Designing a nanobody against a nuclear transport factor 2 family protein

The target is a nuclear transport factor 2 family protein from a Xanthomonadales bacterium: MWALLLTLLLVGCASTSPSSSGRSTGSTAAVVQGYEAAFNAHSPEQVGRWLHEELSWLAIDGDQVRVEARGRAAMLQWLHGYFAQLPDVRAQIETFHGDGRYVAVHECLSWRHEGQARQQCAHGTYEIDNGLIRRVWYWPVEG

The starting nanobody, numbered sequentially along its chain, is: DVQLQASGGGSVQAGGSLRLSCVASQNIFLFMFLGWYRQVPGSQRERVALISPGNIDYAGSVEGRFTISRDNAKNSIYLQMNNLKPEDSAVYYCRAFGFSSYWGQGTQVTVSS

Structure prediction before any mutation:
């Protein structure tokens, strides 16, 4: 004579929290990393592949927003002179808290001056539109 | 550390001209903005002229009278000030900024009636 034992097994899904590291691994972070690599190759053509045609590169200056570069073409024209005059320059961009559209960054530029390492850094946000950088806001640090 | 040294201020009669200069201690291509600001006592510094990629921007009160320029080989920026008016009297500051922002020491411009 068979005894039926009904055992209900509750299968809990364990979810692991994201790492507390300071570097985002989302799709917006990958775009910024691609831009960083192109910048460090000192190739305006490679950089342009990551830039939206209607790019805005913006600085927050107290209560004012300043347009540094409007449009991909203006940025690339500037970068030709920039890389020629700063052959040592490198970018290092750390990304945080990215989602499908925005990613917060801490961006540093380093170079050499009279044999000495130099650096300047800013906080900012990149807006990504369909795999291309559409806007960047950054906060200059008063020296 | 970046240092900016402004010079060329002085006293002039209304209708006169002055040329301000600012020399940077490092390559000015480090900064996407280069400009001149001015301040009268009791007021905030105000933008006079600003160079950015593909753009030169003037305050309305100086447009047509002032000209900003740069000499990359000398790490210098200039402000040619023509047809000066008493209301142009101020301390003038050069500024270079991008990720970091640096100010020159001021140079006094005094325009008498």
């Amino acid at each position: 004579m068979w005894a039926l034992l009904l055992t209900l097994l509750l299968v809990g899904c364990a979810s692991t929290s994201p790492s507390s590291s300071g570097r985002s691994t989302g799709s917006t972070a990958a775009v910024v990393q691609g831009y960083e690599a192109a910048f460090n190759a000192h190739s305006p053509e490679q950089v342009g592949r990551w830039l939206h045609e209607e790019l805005s590169w913006l600085a927050i200056d107290g209560d004012q927003v300043r347009v540094e570069a409007r449009g991909r073409a203006a940025m690339l024209q500037w970068l030709h002179g920039y890389f020629a005059q700063l052959p040592d320059v490198r970018a290092q961009i750390e990304t945080f808290h990215g989602d499908g559209r925005y990613v917060a960054v801490h961006e540093c530029l380093s170079w050499r001056h009279e044999g000495q390492a130099r650096q300047q850094c800013a906080h900012g946000t990149y807006e990504i539109d369909n795999g291309l950088i559409r806007r960047v806001w950054y906060w200059p640090v008063e020296g | 550390d970046v240092q900016l040294q402004a010079s060329g201020g002085g006293s002039v009669q209304a209708g006169g001209s002055l040329r301000l200069s600012c020399v940077a201690s490092q390559n000015i291509f480090l900064f996407m903005f280069l400009g001149w600001y001015r301040q009268v006592p009791g007021s905030q510094r105000e933008r006079v002229a600003l160079i950015s990629p593909g753009n030169i921007d003037y305050a309305g009160s100086v447009e047509g009278r002032f000209t900003i320029s740069r000499d990359n080989a000398k790490n210098s920026i200039y402000l040619q000030m023509n047809n000066l008016k008493p209301e142009d009297s101020a301390v003038y500051y050069c500024r270079a900024f991008g990720f970091s922002s640096y100010w020159g020491q001021g140079t006094q411009v005094t325009v008498s009636s």

All structures and binding outcomes here are computed, and none has been measured.

Is the nanobody likely to gain or lose affinity with Met32Phe + Ser100Leu? It likely loses a great deal, so the starting design remains the incumbent. In CDR1, Met32 lies against target Glu68, Met75 and Trp78, while Ser100 in CDR3 makes a backbone hydrogen bond to target Gln120. The variant cannot be placed reliably, leaving no contacts to explain the loss.

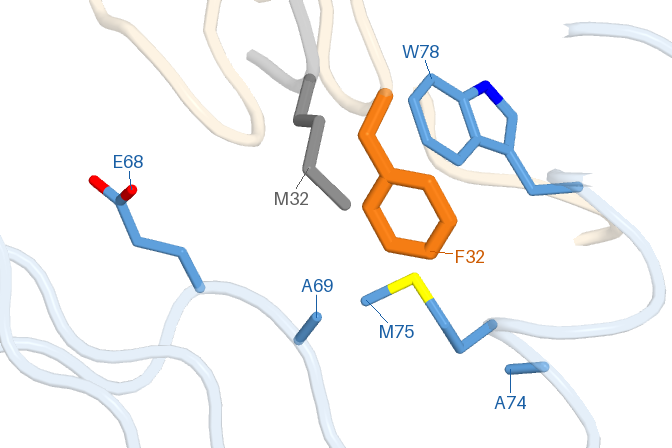
Met32Phe near target Glu68, Met75 and Trp78, with the old side chain gray, the new one orange and target residues blue. Throughout, dashed lines are the polar contacts of just the one model drawn; a bond that most other predictions lack is treated as absent in the text.

Which way does Gly98Lys + Phe99Leu shift predicted affinity? Upward, and this design becomes the incumbent. In CDR3, Gly98 offers only a backbone hydrogen bond to target Tyr138, whereas Lys98 reaches target Trp78 and Leu109, plausibly using its long hydrocarbon stem. Leu99 keeps most of phenylalanine's neighbors but loses target Ala122 and the backbone bond to Val141. Neither substitution can be credited alone.

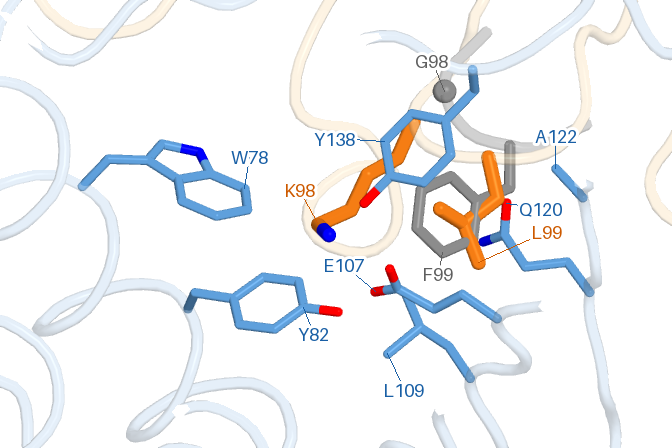
Gly98Lys and Phe99Leu among target Trp78, Leu109, Gln120 and Tyr138.

Is modelled binding worse or better with Gln26Thr + Lys98Glu + Ser100Tyr? Far worse, and no dependable binding geometry emerges. The design shortens CDR1's Gln26, which hydrogen-bonds to target Trp111, reverses the charge at 98, and puts a large ring where Ser100 bonds to target Gln120 and Cys121. Any of these could be responsible.

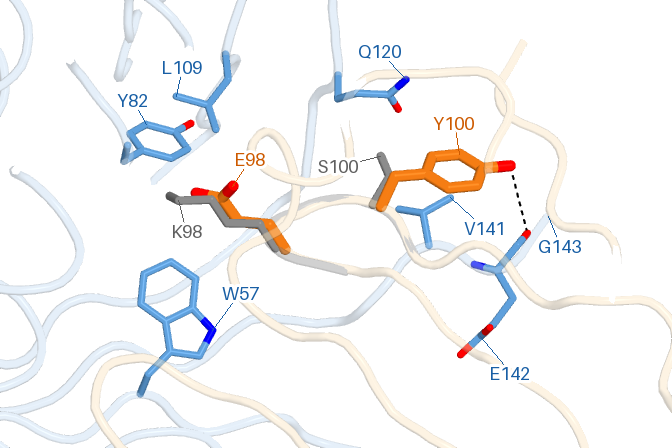
Lys98Glu and Ser100Tyr near target Leu109, Gln120 and Val141.

If Phe29Tyr + Phe97Trp + Leu99Phe is introduced, is binding predicted to drop? No, it is predicted to rise, making this the incumbent. In CDR1, Tyr29 adds target Trp78, Tyr82 and Leu86 to the Gly81 and Gln85 that Phe29 touches. In CDR3, Trp97 rests on target Pro140, where Phe97 only grazes Glu68, and the restored Phe99 recovers target Ala122 and the Val141 backbone bond. Broader aromatic coverage may explain the shared gain.

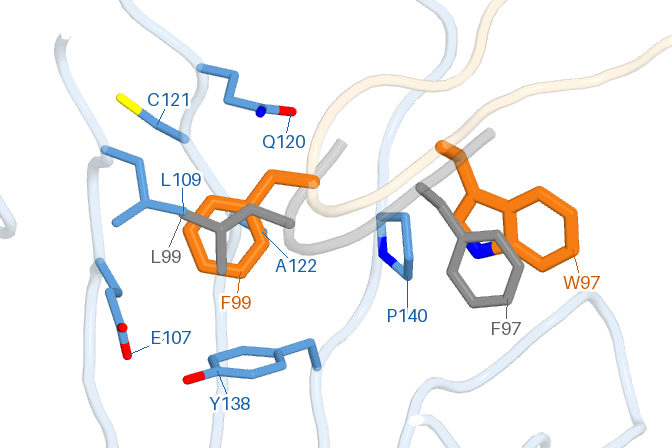
Leu99Phe and Phe97Trp with target Leu109, Ala122, Tyr138 and Pro140.

Would Tyr29Ser + Ser100Leu be expected to gain or lose affinity? It is expected to lose heavily. Of tyrosine's partners on the target, Ser29 retains only Gln85. Leu100 trades a backbone bond for contact with target Gln120 and the tail from Val141 to Gly143, and the nanobody shifts. Stripping the ring from the target's helix is a plausible cost, though it is not tested alone.

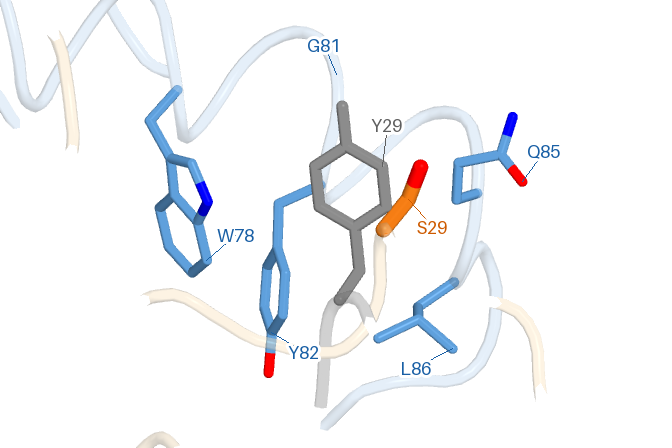
Tyr29Ser beside target Trp78, Gly81, Tyr82, Gln85 and Leu86.

In which direction does Asn27Arg + Trp97Phe move predicted affinity? Sharply downward. Arg27 in CDR1 preserves asparagine's hydrogen bond to the backbone of target Gln85 but no longer touches Leu86. The smaller Phe97 gives up target Pro140 and finds no lasting partner. The nanobody also moves, so the loss may reach beyond these two positions.

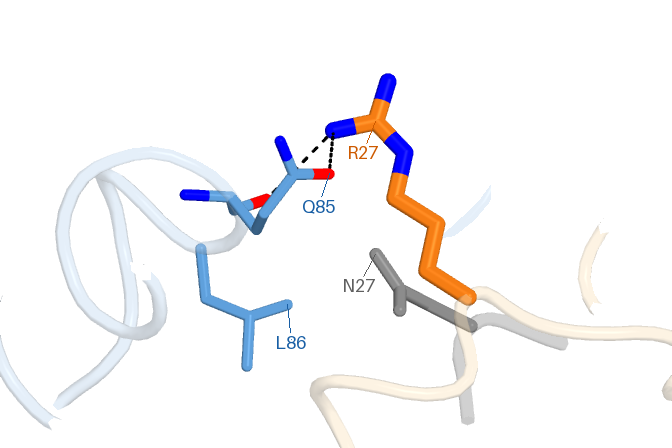
Asn27Arg next to target Gln85 and Leu86.

Does Tyr29Val + Leu50Trp make computed binding worse or better? Much worse, again with a displaced nanobody. Val29 holds target Trp78 and Gln85 but loses Gly81, Tyr82 and Leu86. In CDR2, Trp50 meets target Arg66 just as leucine does. Together with the serine design, this suggests that position 29 needs a ring's reach, and that being hydrophobic is not enough.

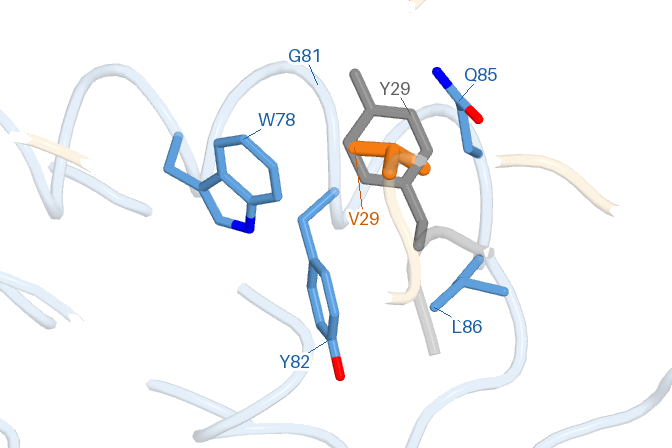
Tyr29Val with target Trp78, Tyr82, Gln85 and Leu86.

Suppose Phe33Leu is introduced: is binding predicted to fall? No, it is predicted to rise, and this design takes over as the incumbent. In CDR1, Leu33 keeps target Arg66 and Glu68 while releasing Ala59 and Val67. Its neighbor Met32 gains target Trp57 and Met75. A smaller side chain may let the loop settle better against the target's strands, even though it touches less itself.

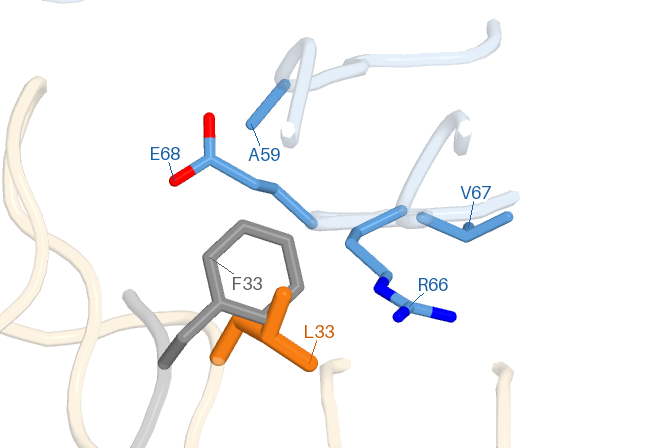
Phe33Leu against target Ala59, Arg66, Val67 and Glu68.

Is affinity likely to be gained or lost with Asn27Ser + Met32His + Asn55Gln? Likely lost. Ser27 only brushes target Gln85, to which asparagine hydrogen-bonds, and His32 loses target Trp57 and Met75. Gln55 in CDR2 stays on target Val67 and adds a hydrogen bond to Arg70, but the combination still falls short. Polar histidine may suit the largely hydrophobic patch less well than flexible methionine.

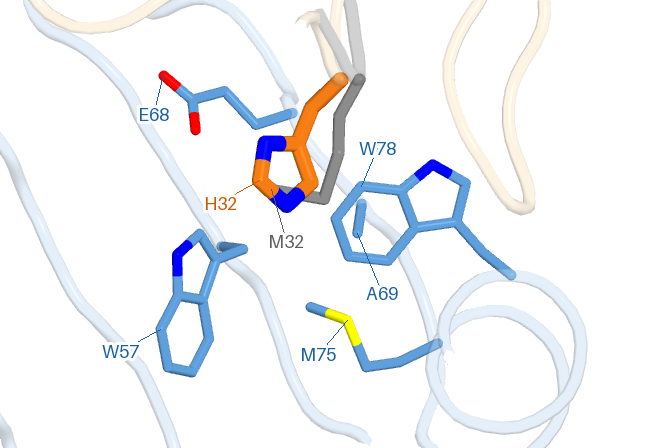
Met32His among target Trp57, Glu68, Met75 and Trp78.

Where does predicted affinity go with Leu30Tyr + Leu50Phe? It goes down. Tyr30 in CDR1 keeps leucine's contacts with target Leu86 and Trp111 and adds a hydrogen bond to Gln120, while Phe50 lies more fully against target Arg66. However, the nanobody's Gln26 loses its bond to target Trp111, and Lys98 leaves target Leu109. The larger rings may gain their contacts at other residues' expense.

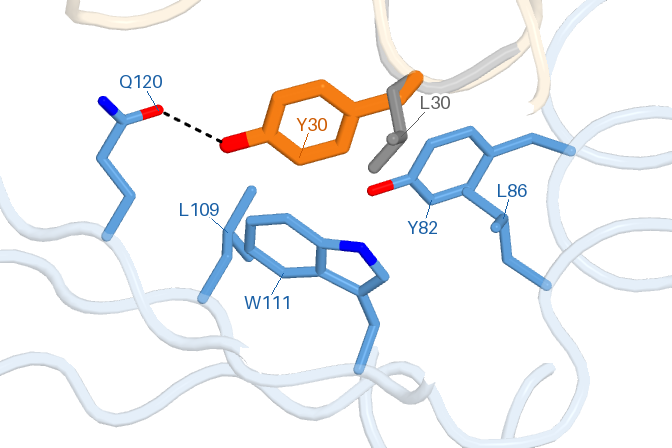
Leu30Tyr near target Leu86, Trp111 and Gln120.

Is predicted binding worse or better with Ser52Tyr + Ser100Val? Worse by a wide margin. Ser52 in CDR2 hydrogen-bonds to the backbone of target Val67 and sits against Glu68, whereas Tyr52 loses that bond and merely skims Glu68 and Ala69. Val100 picks up target Pro140, but Tyr29 leaves target Trp78. A ring may be too large for serine's close approach to the strand.

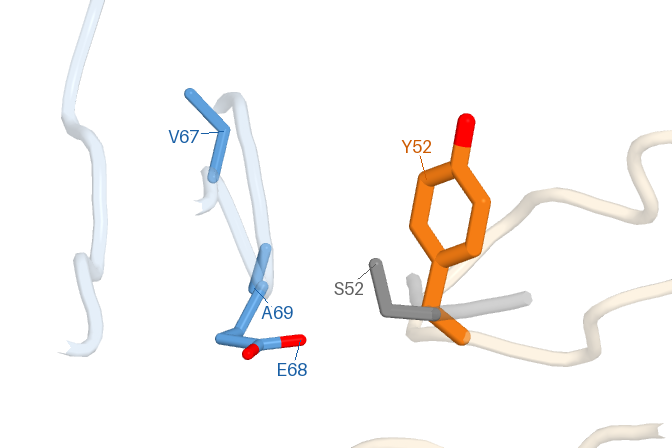
Ser52Tyr beside target Val67, Glu68 and Ala69.

With Asn55Gly in place, is binding predicted to drop? Yes, it is. Asn55 leans on target Val67, and glycine, having no side chain, keeps no persistent contact. The hydrogen bond from framework Tyr37 to target Arg66 also disappears. This lone substitution suggests that even a modest CDR2 contact matters, although glycine could also loosen the loop.

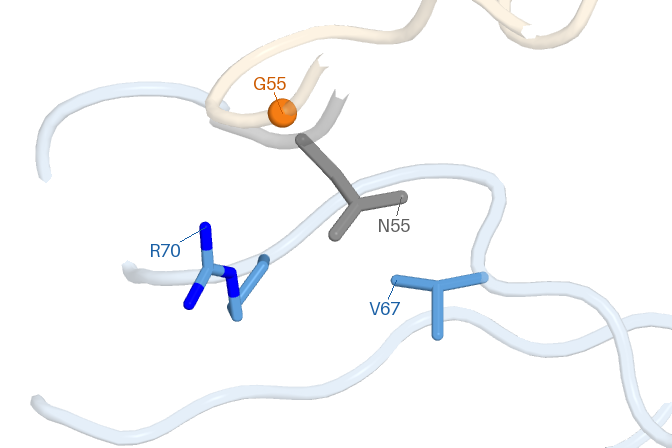
Asn55Gly near target Val67 and Arg70.

Should Met32Phe + Leu50Ile + Tyr102Asn be expected to gain or lose affinity? A large loss is expected. Phe32 exchanges target Trp57 for Tyr82, and Ile50 makes fuller contact with target Arg66. In CDR3, Asn102 loses tyrosine's hydrogen bond to target Gln120 and gains nothing steady. Both designs containing Phe32 fare badly, but neither isolates it.

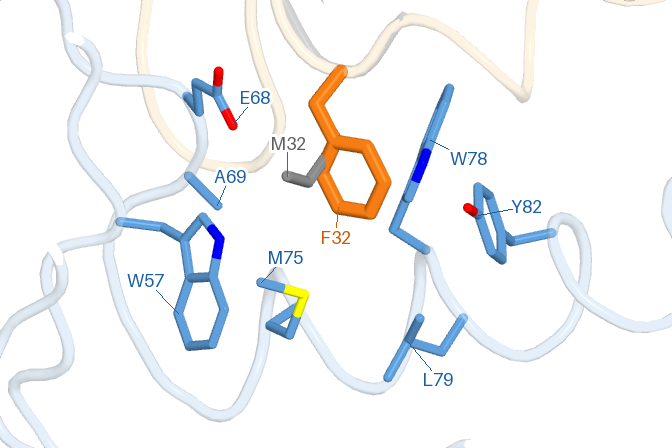
Met32Phe with target Trp57, Met75, Trp78 and Tyr82.

Which way is Phe99Val predicted to move affinity? Downward. Phe99 spans target Glu107, Leu109, Gln120, Cys121, Ala122 and Tyr138. Valine keeps only Gln120 and Ala122 from this set and meets Trp139 and Pro140 instead, while Lys98 also leaves target Leu109. A short, branched side chain seems unable to fill this site on the target's strands.

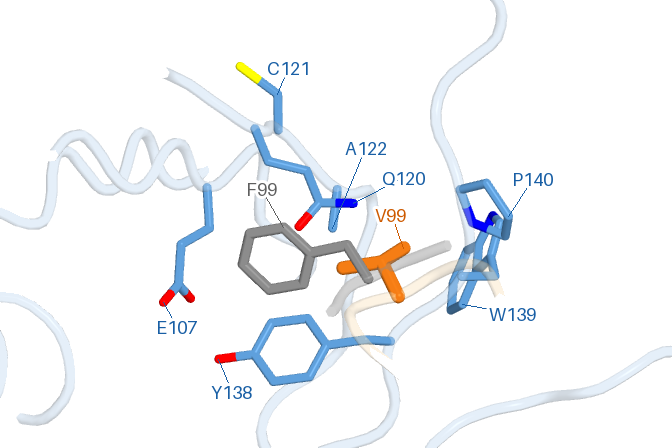
Phe99Val among target Glu107, Gln120, Ala122, Tyr138 and Pro140.

Is modelled binding worse or better with Phe99Met? Worse. The longer methionine preserves all of phenylalanine's partners except target Tyr138, which valine also misses. Ring-to-ring contact or a flat, rigid shape may therefore matter. Leucine does reach Tyr138 in an earlier improved design, but it arrives with Lys98, so its own effect is unknown.

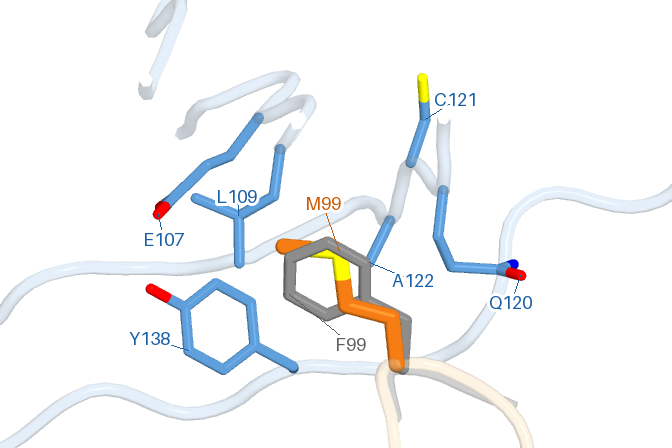
Phe99Met with target Leu109, Gln120, Ala122 and Tyr138.

Assuming Leu33Tyr is introduced, is binding predicted to weaken? Yes, greatly. Tyr33 adds target Val67 to leucine's Arg66 and Glu68. Yet Tyr37 loses its hydrogen bond to target Arg66, and CDR2's Pro53 loses target Ala69 and its backbone bond to Arg70. Despite gains elsewhere, the ring appears to disturb the fit along this strand, consistent with leucine outperforming phenylalanine.

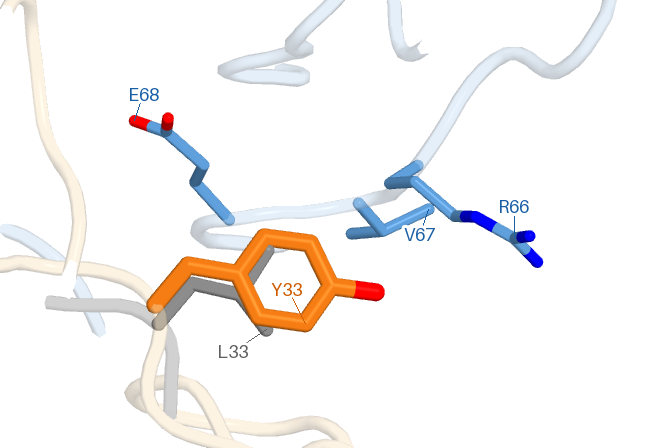
Leu33Tyr against target Arg66, Val67 and Glu68.

Is the design with Leu33Trp + Pro53His + Lys98Tyr likely to gain or lose affinity? It likely loses substantially. Trp33 adds a hydrogen bond to target Glu68, and Tyr98 keeps target Leu109 while touching Tyr138 and bonding to Trp57. His53, however, retains only target Trp78, surrendering proline's Ala69, Ala74 and Arg70 backbone bond. Bulk at 33 and the loss of proline's compact fit are both plausible causes.

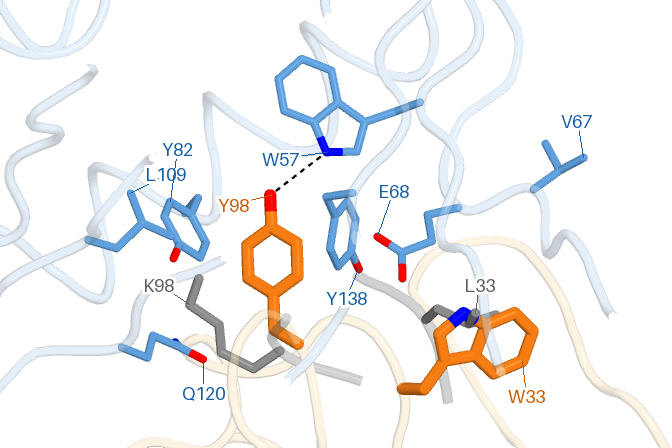
Lys98Tyr and Leu33Trp near target Trp57, Glu68, Leu109 and Tyr138.

The best design overall carries Phe29Tyr + Phe33Leu + Phe97Trp + Gly98Lys. It has a confidently modelled interface and is predicted to bind far better than the start: DVQLQASGGGSVQAGGSLRLSCVASQNIYLFMLLGWYRQVPGSQRERVALISPGNIDYAGSVEGRFTISRDNAKNSIYLQMNNLKPEDSAVYYCRAWKFSSYWGQGTQVTVSS

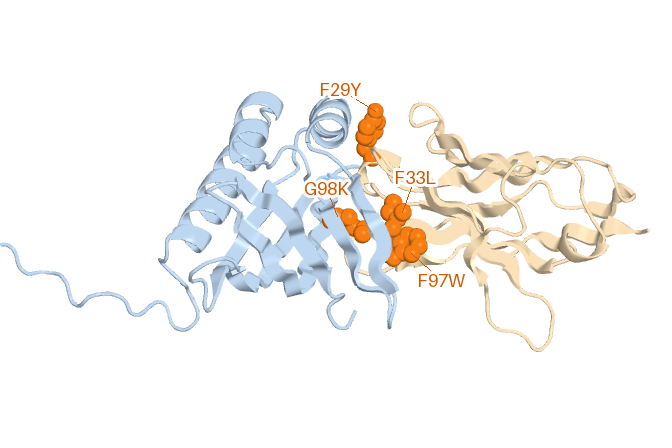
The final complex, with the target pale blue, the nanobody pale orange and side chains that differ from the start as orange spheres.

Against this target, the predictions favor a broad aromatic side chain at nanobody position 29, along the target helix bearing Trp78 and Tyr82, and phenylalanine at 99, between target Leu109, Ala122 and Tyr138. Position 33 does best with leucine against target Arg66 and Glu68, and Asn55 beats glycine beside target Val67. The evidence at 33, 55 and 99 is clearest because it comes from single substitutions.

Combined substitutions more tentatively support flexible Met32 by target Met75 and Trp78, Leu30 by target Trp111, Lys98 on target Leu109, and Trp97, which ends up against target Arg66. They also favor keeping small Ser52, compact Pro53 and the hydrogen bonds of Gln26, Asn27 and Tyr102.

The predictions argue against rings at 33, valine or methionine at 99, and small side chains at 29. Every design that replaces Ser100 with something larger also fares badly, though always with other changes. Above all, they favor side chains that fit while preserving their neighbors' contacts, since an added hydrogen bond or a larger ring often accompanies weaker predicted binding.